Scientist: The target is a DUF1836 domain-containing protein from Vagococcus.

Its sequence is: MDRQKTSWQTDLREIHLPRWSELPDIELYMDQLVTLVERYTAPFKVDQTGDSLLTSSMVNNYVKQKLIPAPQKKKYEKRHLARLIIITILKQAFDISIVQAGIKWQMETSDYRYAYDQFCTQMEDTIQLFLGAEDVVKFEIDVADLDFRPIQMATIALTSKLVTEKSLNILTHVENTQSKGEI

The starting minibinder is: GEEEAREELEEIMDAVDDMAEEAYDKVWENPADLTEEEDALYDELFDLYMEMYDMYEEAEDAEEVLNDPEFQAKLARFKAAYDRLMELLNAK

Here is the predicted structure of the unmutated complex.
Amino acid sequence: MDRQKTSWQTDLREIHLPRWSELPDIELYMDQLVTLVERYTAPFKVDQTGDSLLTSSMVNNYVKQKLIPAPQKKKYEKRHLARLIIITILKQAFDISIVQAGIKWQMETSDYRYAYDQFCTQMEDTIQLFLGAEDVVKFEIDVADLDFRPIQMATIALTSKLVTEKSLNILTHVENTQSKGEI
Amino acid sequence: GEEEAREELEEIMDAVDDMAEEAYDKVWENPADLTEEEDALYDELFDLYMEMYDMYEEAEDAEEVLNDPEFQAKLARFKAAYDRLMELLNAK
């Protein structure tokens, strides 16, 4: 328990989001789909003992909200998996309506396989920048690149929010453990 | 008997699969154009399909599923939702 909380920085720094070519190209049942998404997105979970980041009920709701296509005979494909990975991560920082708008924009402007890999790369690069070995972090943003700005800002927001929440969760947990009757 | 019941249940589920697939494809032609009624029908159709498929997959005895009032009620509601949704979508 305590070892997991002190290791969250290492987990994030070592995250590998599977690229499109690394995703299984087989038909998946709901439980397999959810298990894979949970495995790939586990480092983004603030409290490892808390609720799952993705449930079957959430997948069904995303179908109803038309964020992902309906399955065929209750089977899902790698494009469902990739979309659910992105949705699950983005939902940690953004309301579902913003996530939906981002998916719509991506569908109108780029190939979804390229966009998926671009997100994975940008997410990993931003995490490495914020949680690398350096004591002081400086980064540059190309404000003229309007096509990339949403992804850059989203990944910065996600990283910043997650680091804030993980840091505070450890501090709050240690304080609660040391204090009697404070809950 | 049980063999006839199993054949009947599979025919029902094949028909349900075909109806669901047709409705899903139609919705996905223009997902942003759905009215509130069409959205509600799509949601109901999806829920009923998933529930019936669960009952079908978990069935040890096909005759028991076919005679289950809950299954028959879901099937009737599914057909009604499908008919109404397709009527609305085809009128566009």

Colleague: All structures and effects here come from computation, with none measured by experiment.

Scientist: What does W28D do in the binder's first helix?

Colleague: Predicted affinity is lower. The tryptophan lies against Lys66, Ile68 and Pro69 in a target loop, a surface that a small, charged aspartate probably cannot cover. The variant cannot be placed reliably on the target, so its contacts are unknown. The start remains the working design.

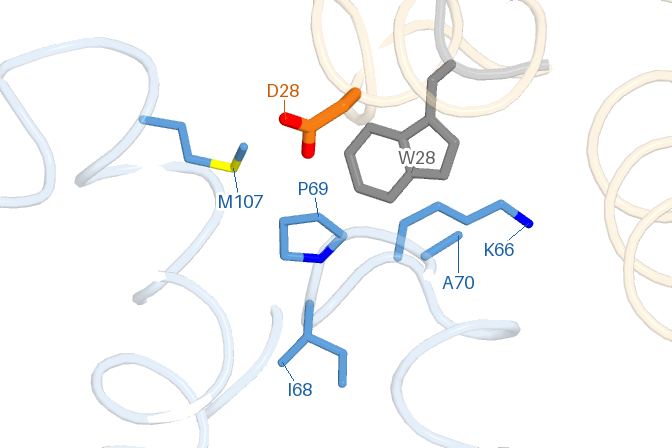
W28D, with the old side chain in gray, the new one in orange, and target Lys66, Ile68, Pro69, Ala70 and Met107 in blue. In every panel, a dashed line is a polar contact in that particular model; the text counts only contacts that most of the models share.

Scientist: And Y24F, one turn earlier?

Colleague: Predicted affinity is much higher, and this variant becomes the working design. Both rings rest on target Ala70, so the contacts alone don't explain the gain. Phenylalanine lacks only the hydroxyl, which may be costly to bury against a nonpolar patch without a hydrogen-bond partner.

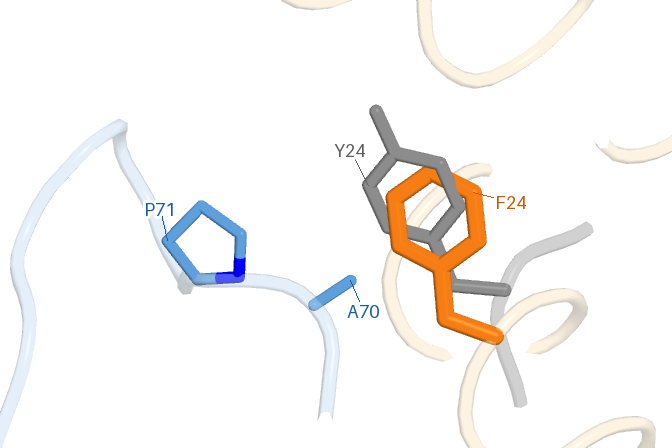
Y24F beside target Ala70 and Pro71.

Scientist: How does M50R fare in the second helix?

Colleague: It is predicted to be strongly deleterious and is dropped. Methionine fits against target Pro71 and Lys74, whereas arginine meets target Asn60 instead. Binder Phe46 also loses its contact with Pro71, though binder Glu57 gains one with Lys74. A flexible, nonpolar side chain seems to suit the proline and neighboring lysine better than a positive charge does.

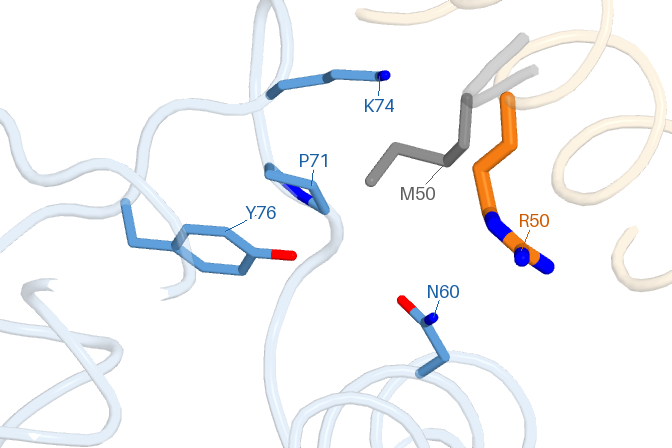
M50R with target Asn60, Pro71, Lys74 and Tyr76.

Scientist: What about Y49E, next door?

Colleague: Predicted affinity is lower, so tyrosine stays. It forms a hydrogen bond to the backbone of target Lys73, while glutamate finds no lasting contact. The shorter side chain probably cannot reach the same spot, even though the nearby target lysines might attract its charge.

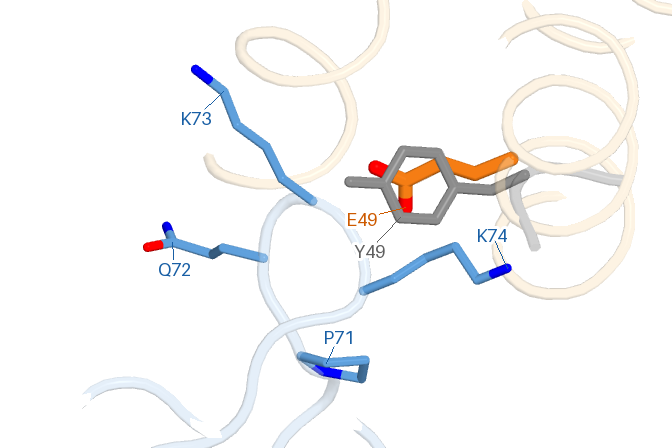
Y49E with target Pro71, Gln72, Lys73 and Lys74.

Scientist: What happens with D43W, also in the second helix?

Colleague: The edit is predicted to be neutral and is not kept. Like aspartate, tryptophan leans on target Lys64, and it adds a hydrogen bond to that residue's backbone. Such a bond may do little more than replace one with water.

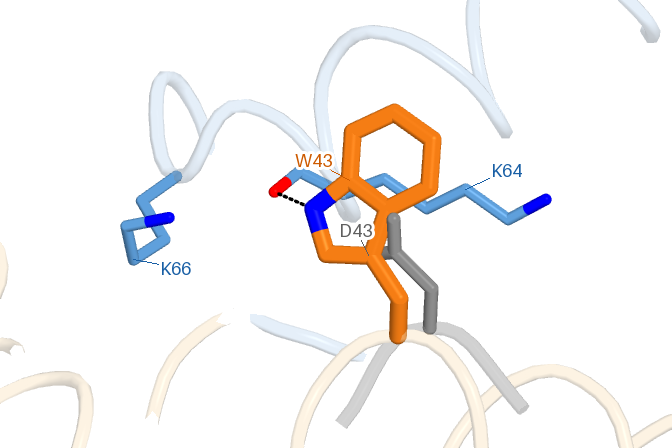
D43W near target Lys64 and Lys66.

Scientist: And A15Q, back in the first helix?

Colleague: Predicted affinity is essentially unchanged. Neither alanine nor the longer, polar glutamine holds a contact with the target, which likely explains the indifference. The working design keeps alanine.

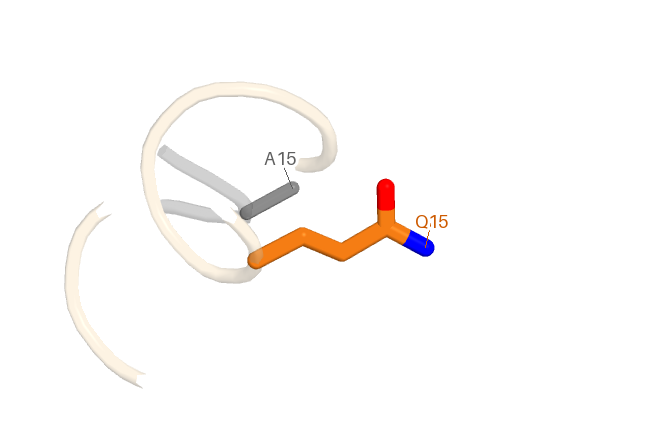
A15Q, with no target residue close enough to be drawn.

Scientist: What does Y53W do in the second helix?

Colleague: It is predicted to be neutral, and tyrosine is retained. Either aromatic side chain lies against target Lys73 and Lys74, so the larger ring system finds no new partner.

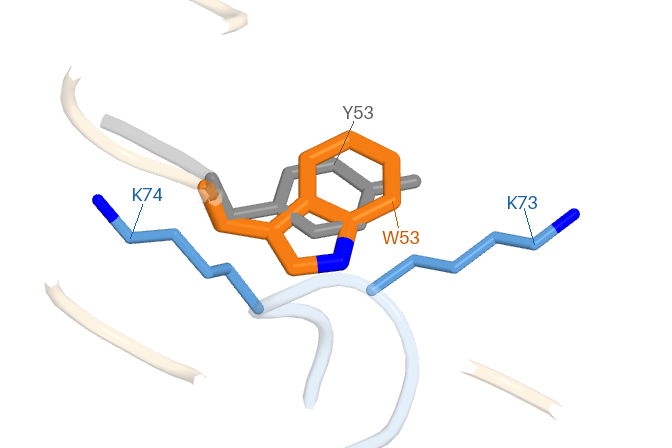
Y53W beside target Lys73 and Lys74.

Scientist: How about reversing a charge with D43K?

Colleague: That is predicted to be beneficial, and it joins Y24F in the working design. Aspartate and lysine both touch target Lys64, neither through a salt bridge, so the contacts leave the gain unexplained. Charge alone would suggest the opposite result next to a lysine.

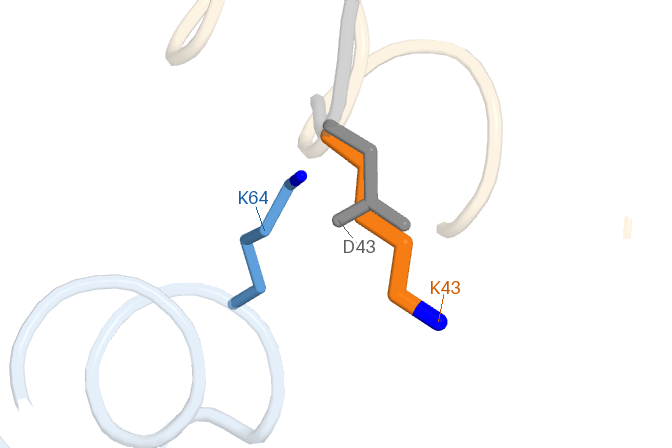
D43K beside target Lys64.

Scientist: What comes of Y42M, the neighboring position?

Colleague: Predicted affinity is lower, and the edit is set aside. Tyrosine hydrogen-bonds to the backbone of target Val63 and nestles against Val63, Lys64 and Lys66. Methionine keeps only Lys64.

Other contacts shift too. Binder Pro31 and Asp39 lose their contact and salt bridge, respectively, with target Lys66, and binder Ala32 leaves target Lys104. Binder Asp17 gains a hydrogen bond to the backbone of target Lys73, and binder Asp33 a salt bridge with Lys104, but these apparently fail to compensate.

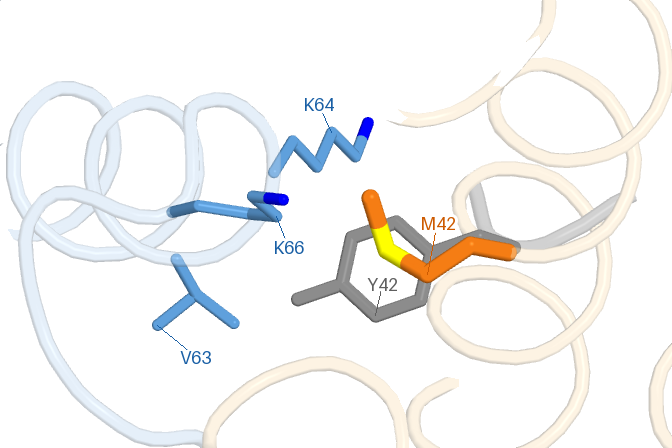
Y42M with target Val63, Lys64 and Lys66.

Scientist: And Y42A at the same site?

Colleague: Here predicted affinity is much lower, so tyrosine remains. Alanine only grazes target Lys66, giving up the hydrogen bond and the packing with target Val63 and Lys64. Together with methionine, this suggests that bulk does part of the job, while the ring and hydroxyl supply the rest.

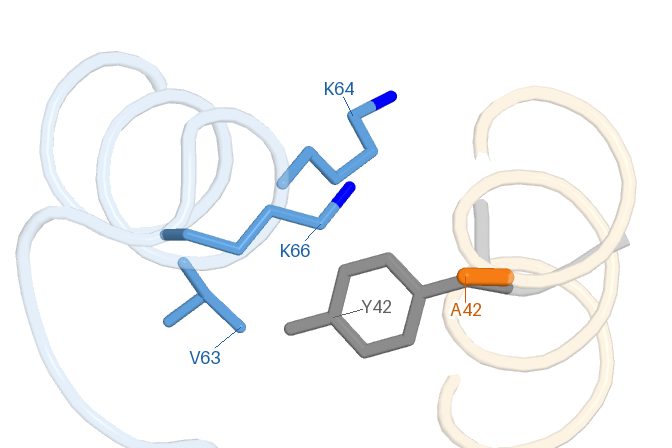
Y42A with target Val63, Lys64 and Lys66.

Scientist: What does M50R do now that the binder carries Lys43?

Colleague: It is predicted to be deleterious on this background and is left out. Methionine's packing against target Pro71 and Lys74 gives way to glancing contacts with target Asn60 and Lys74. Both arginine variants lose the proline, a plausible shared cause.

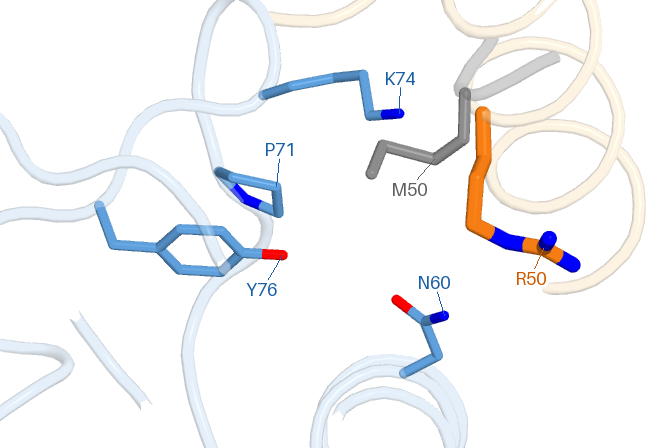
M50R among target Asn60, Pro71, Lys74 and Tyr76.

Scientist: How does D47H turn out, in the same helix?

Colleague: Predicted affinity is far lower, so aspartate is kept. It forms a salt bridge with target Lys64, while histidine makes no stable contact. Histidine is mostly uncharged at neutral pH and presumably cannot replace that attraction.

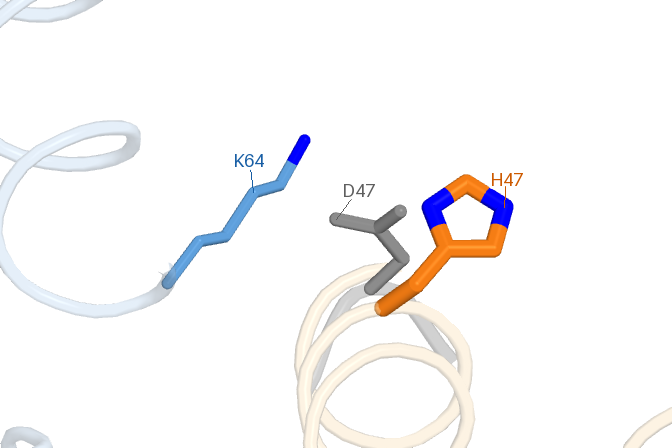
D47H near target Lys64.

Scientist: And Y53W on the current working design?

Colleague: Once more, predicted affinity is about the same, and the edit is not adopted. Tryptophan meets target Lys73 and Lys74 just as tyrosine does, so extra aromatic surface seems to offer little here.

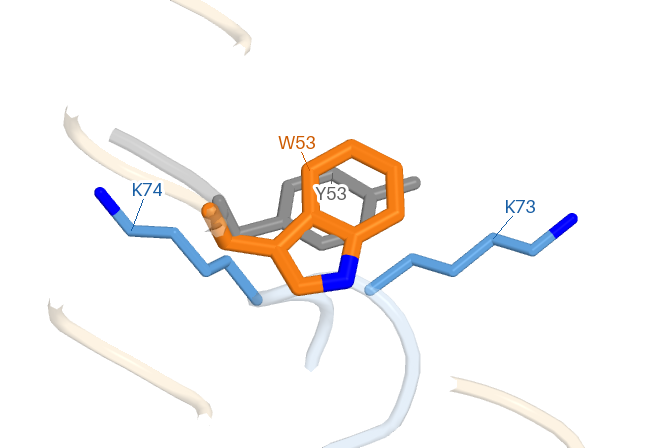
Y53W against target Lys73 and Lys74.

Scientist: What about A32D, in the loop between the binder's first two helices?

Colleague: The edit is predicted to be neutral, so it is not carried forward. Aspartate preserves alanine's contact with target Lys104 and adds a salt bridge to it, but also comes close to the negative charge of target Glu108. Attraction and repulsion may cancel.

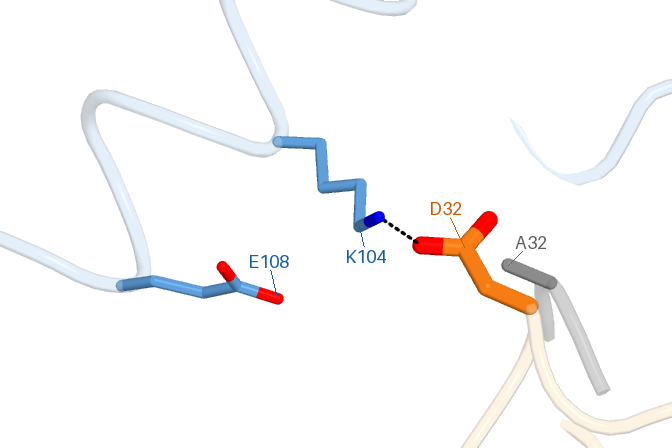
A32D with target Lys104 and Glu108.

Scientist: And A32F there?

Colleague: Predicted affinity is higher, and the working design takes up A32F. Alanine reaches only target Lys104, whereas phenylalanine spreads across Gln100, Ile103 and Lys104 on a target helix. The ring probably buries more nonpolar surface without bringing a charge toward target Glu108.

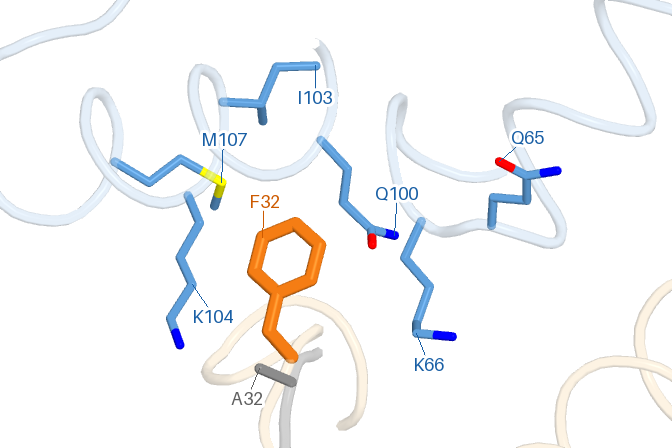
A32F with target Gln65, Lys66, Gln100, Ile103, Lys104 and Met107.

Scientist: Back in the second helix, what does D47W do?

Colleague: It is predicted to be deleterious, and aspartate stays. The salt bridge to target Lys64 disappears, tryptophan settles on no target residue, and binder Met50 loses touch with target Pro71. As with histidine, a ring seems a poor substitute for the negative charge.

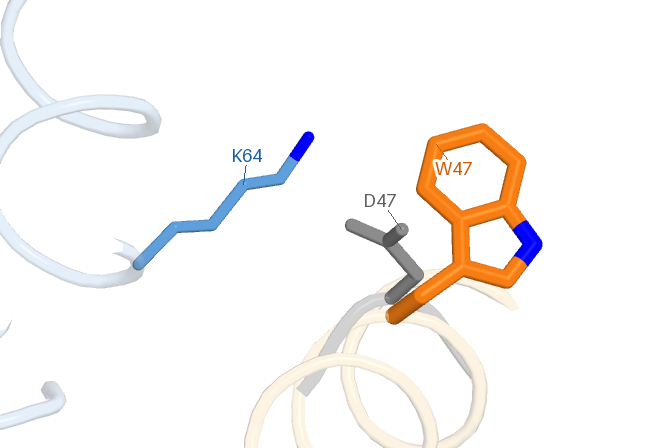
D47W near target Lys64.

Scientist: How about D39W, earlier in that helix?

Colleague: Predicted affinity is much lower, so the working design is unchanged. Aspartate pairs with target Lys66 in a salt bridge that tryptophan cannot form. Lost charge or added bulk could be responsible, but the variant's placement is too uncertain to tell.

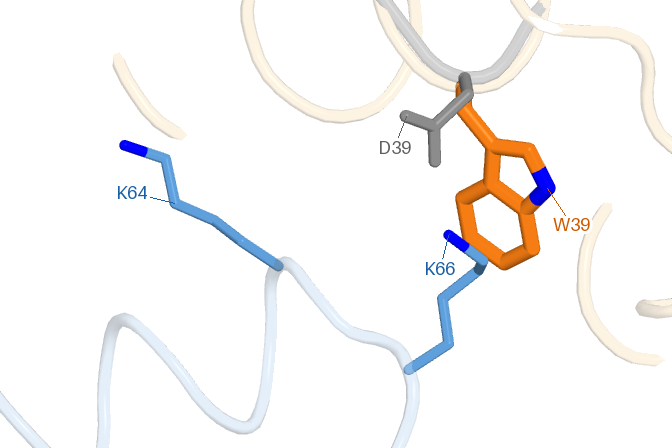
D39W laid onto the earlier design's pose, with target Lys64 and Lys66.

Scientist: What is the effect of Y53E?

Colleague: It is predicted to be neutral, and tyrosine stays in place. Glutamate keeps the contact with target Lys74 but loses Lys73 and forms no salt bridge. General attraction to those lysines might offset the lost packing, or the position may simply contribute little.

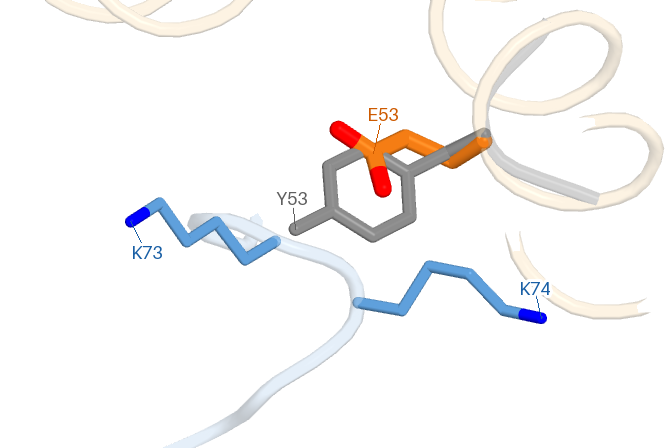
Y53E beside target Lys73 and Lys74.

Scientist: Which design comes out best overall?

Colleague: The one carrying Y24F, A32F and D43K. Its predicted affinity is much higher than the start's, and its interface is modelled with confidence.

Its sequence is: GEEEAREELEEIMDAVDDMAEEAFDKVWENPFDLTEEEDALYKELFDLYMEMYDMYEEAEDAEEVLNDPEFQAKLARFKAAYDRLMELLNAK

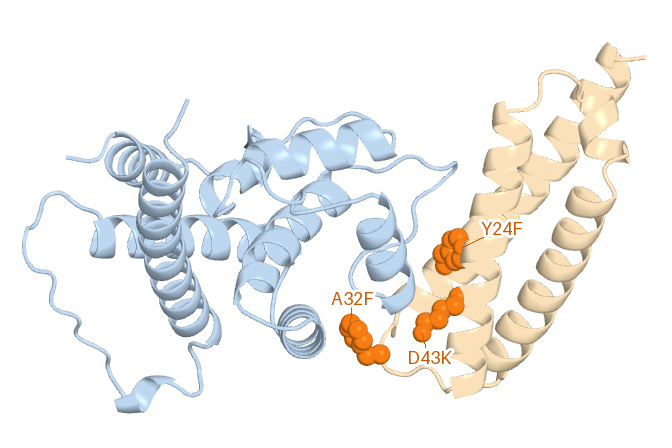
The final complex, with the target in pale blue, the binder in pale orange, and the side chains from Y24F, A32F and D43K as orange spheres.

Scientist: So what does this target want from a binder?

Colleague: The predictions favor aromatic and nonpolar packing, supported by well-placed acids on a lysine-rich surface. On the binder, that means Phe24 against target Ala70, Trp28 over the target loop from Lys66 to Pro69, Phe32 on the target helix around Ile103, and Met50 against target Pro71. Binder Tyr42 and Tyr49 are favored where they hydrogen-bond to the target backbone, and binder Asp39 and Asp47 where they pair with target Lys66 and Lys64. Binder Phe46 adds packing, and binder Asp54 and Glu57 bridge to target Lys74, though no variant tests those three.

The predictions argue against charged replacements at binder positions 28, 49 and 50, smaller side chains at 42, and rings in place of the acids at 39 and 47. Positions 15 and 53 tolerate the edits tried. A nearby target lysine does not always call for an acid: the predictions favor phenylalanine over aspartate at binder position 32, and lysine over aspartate at 43.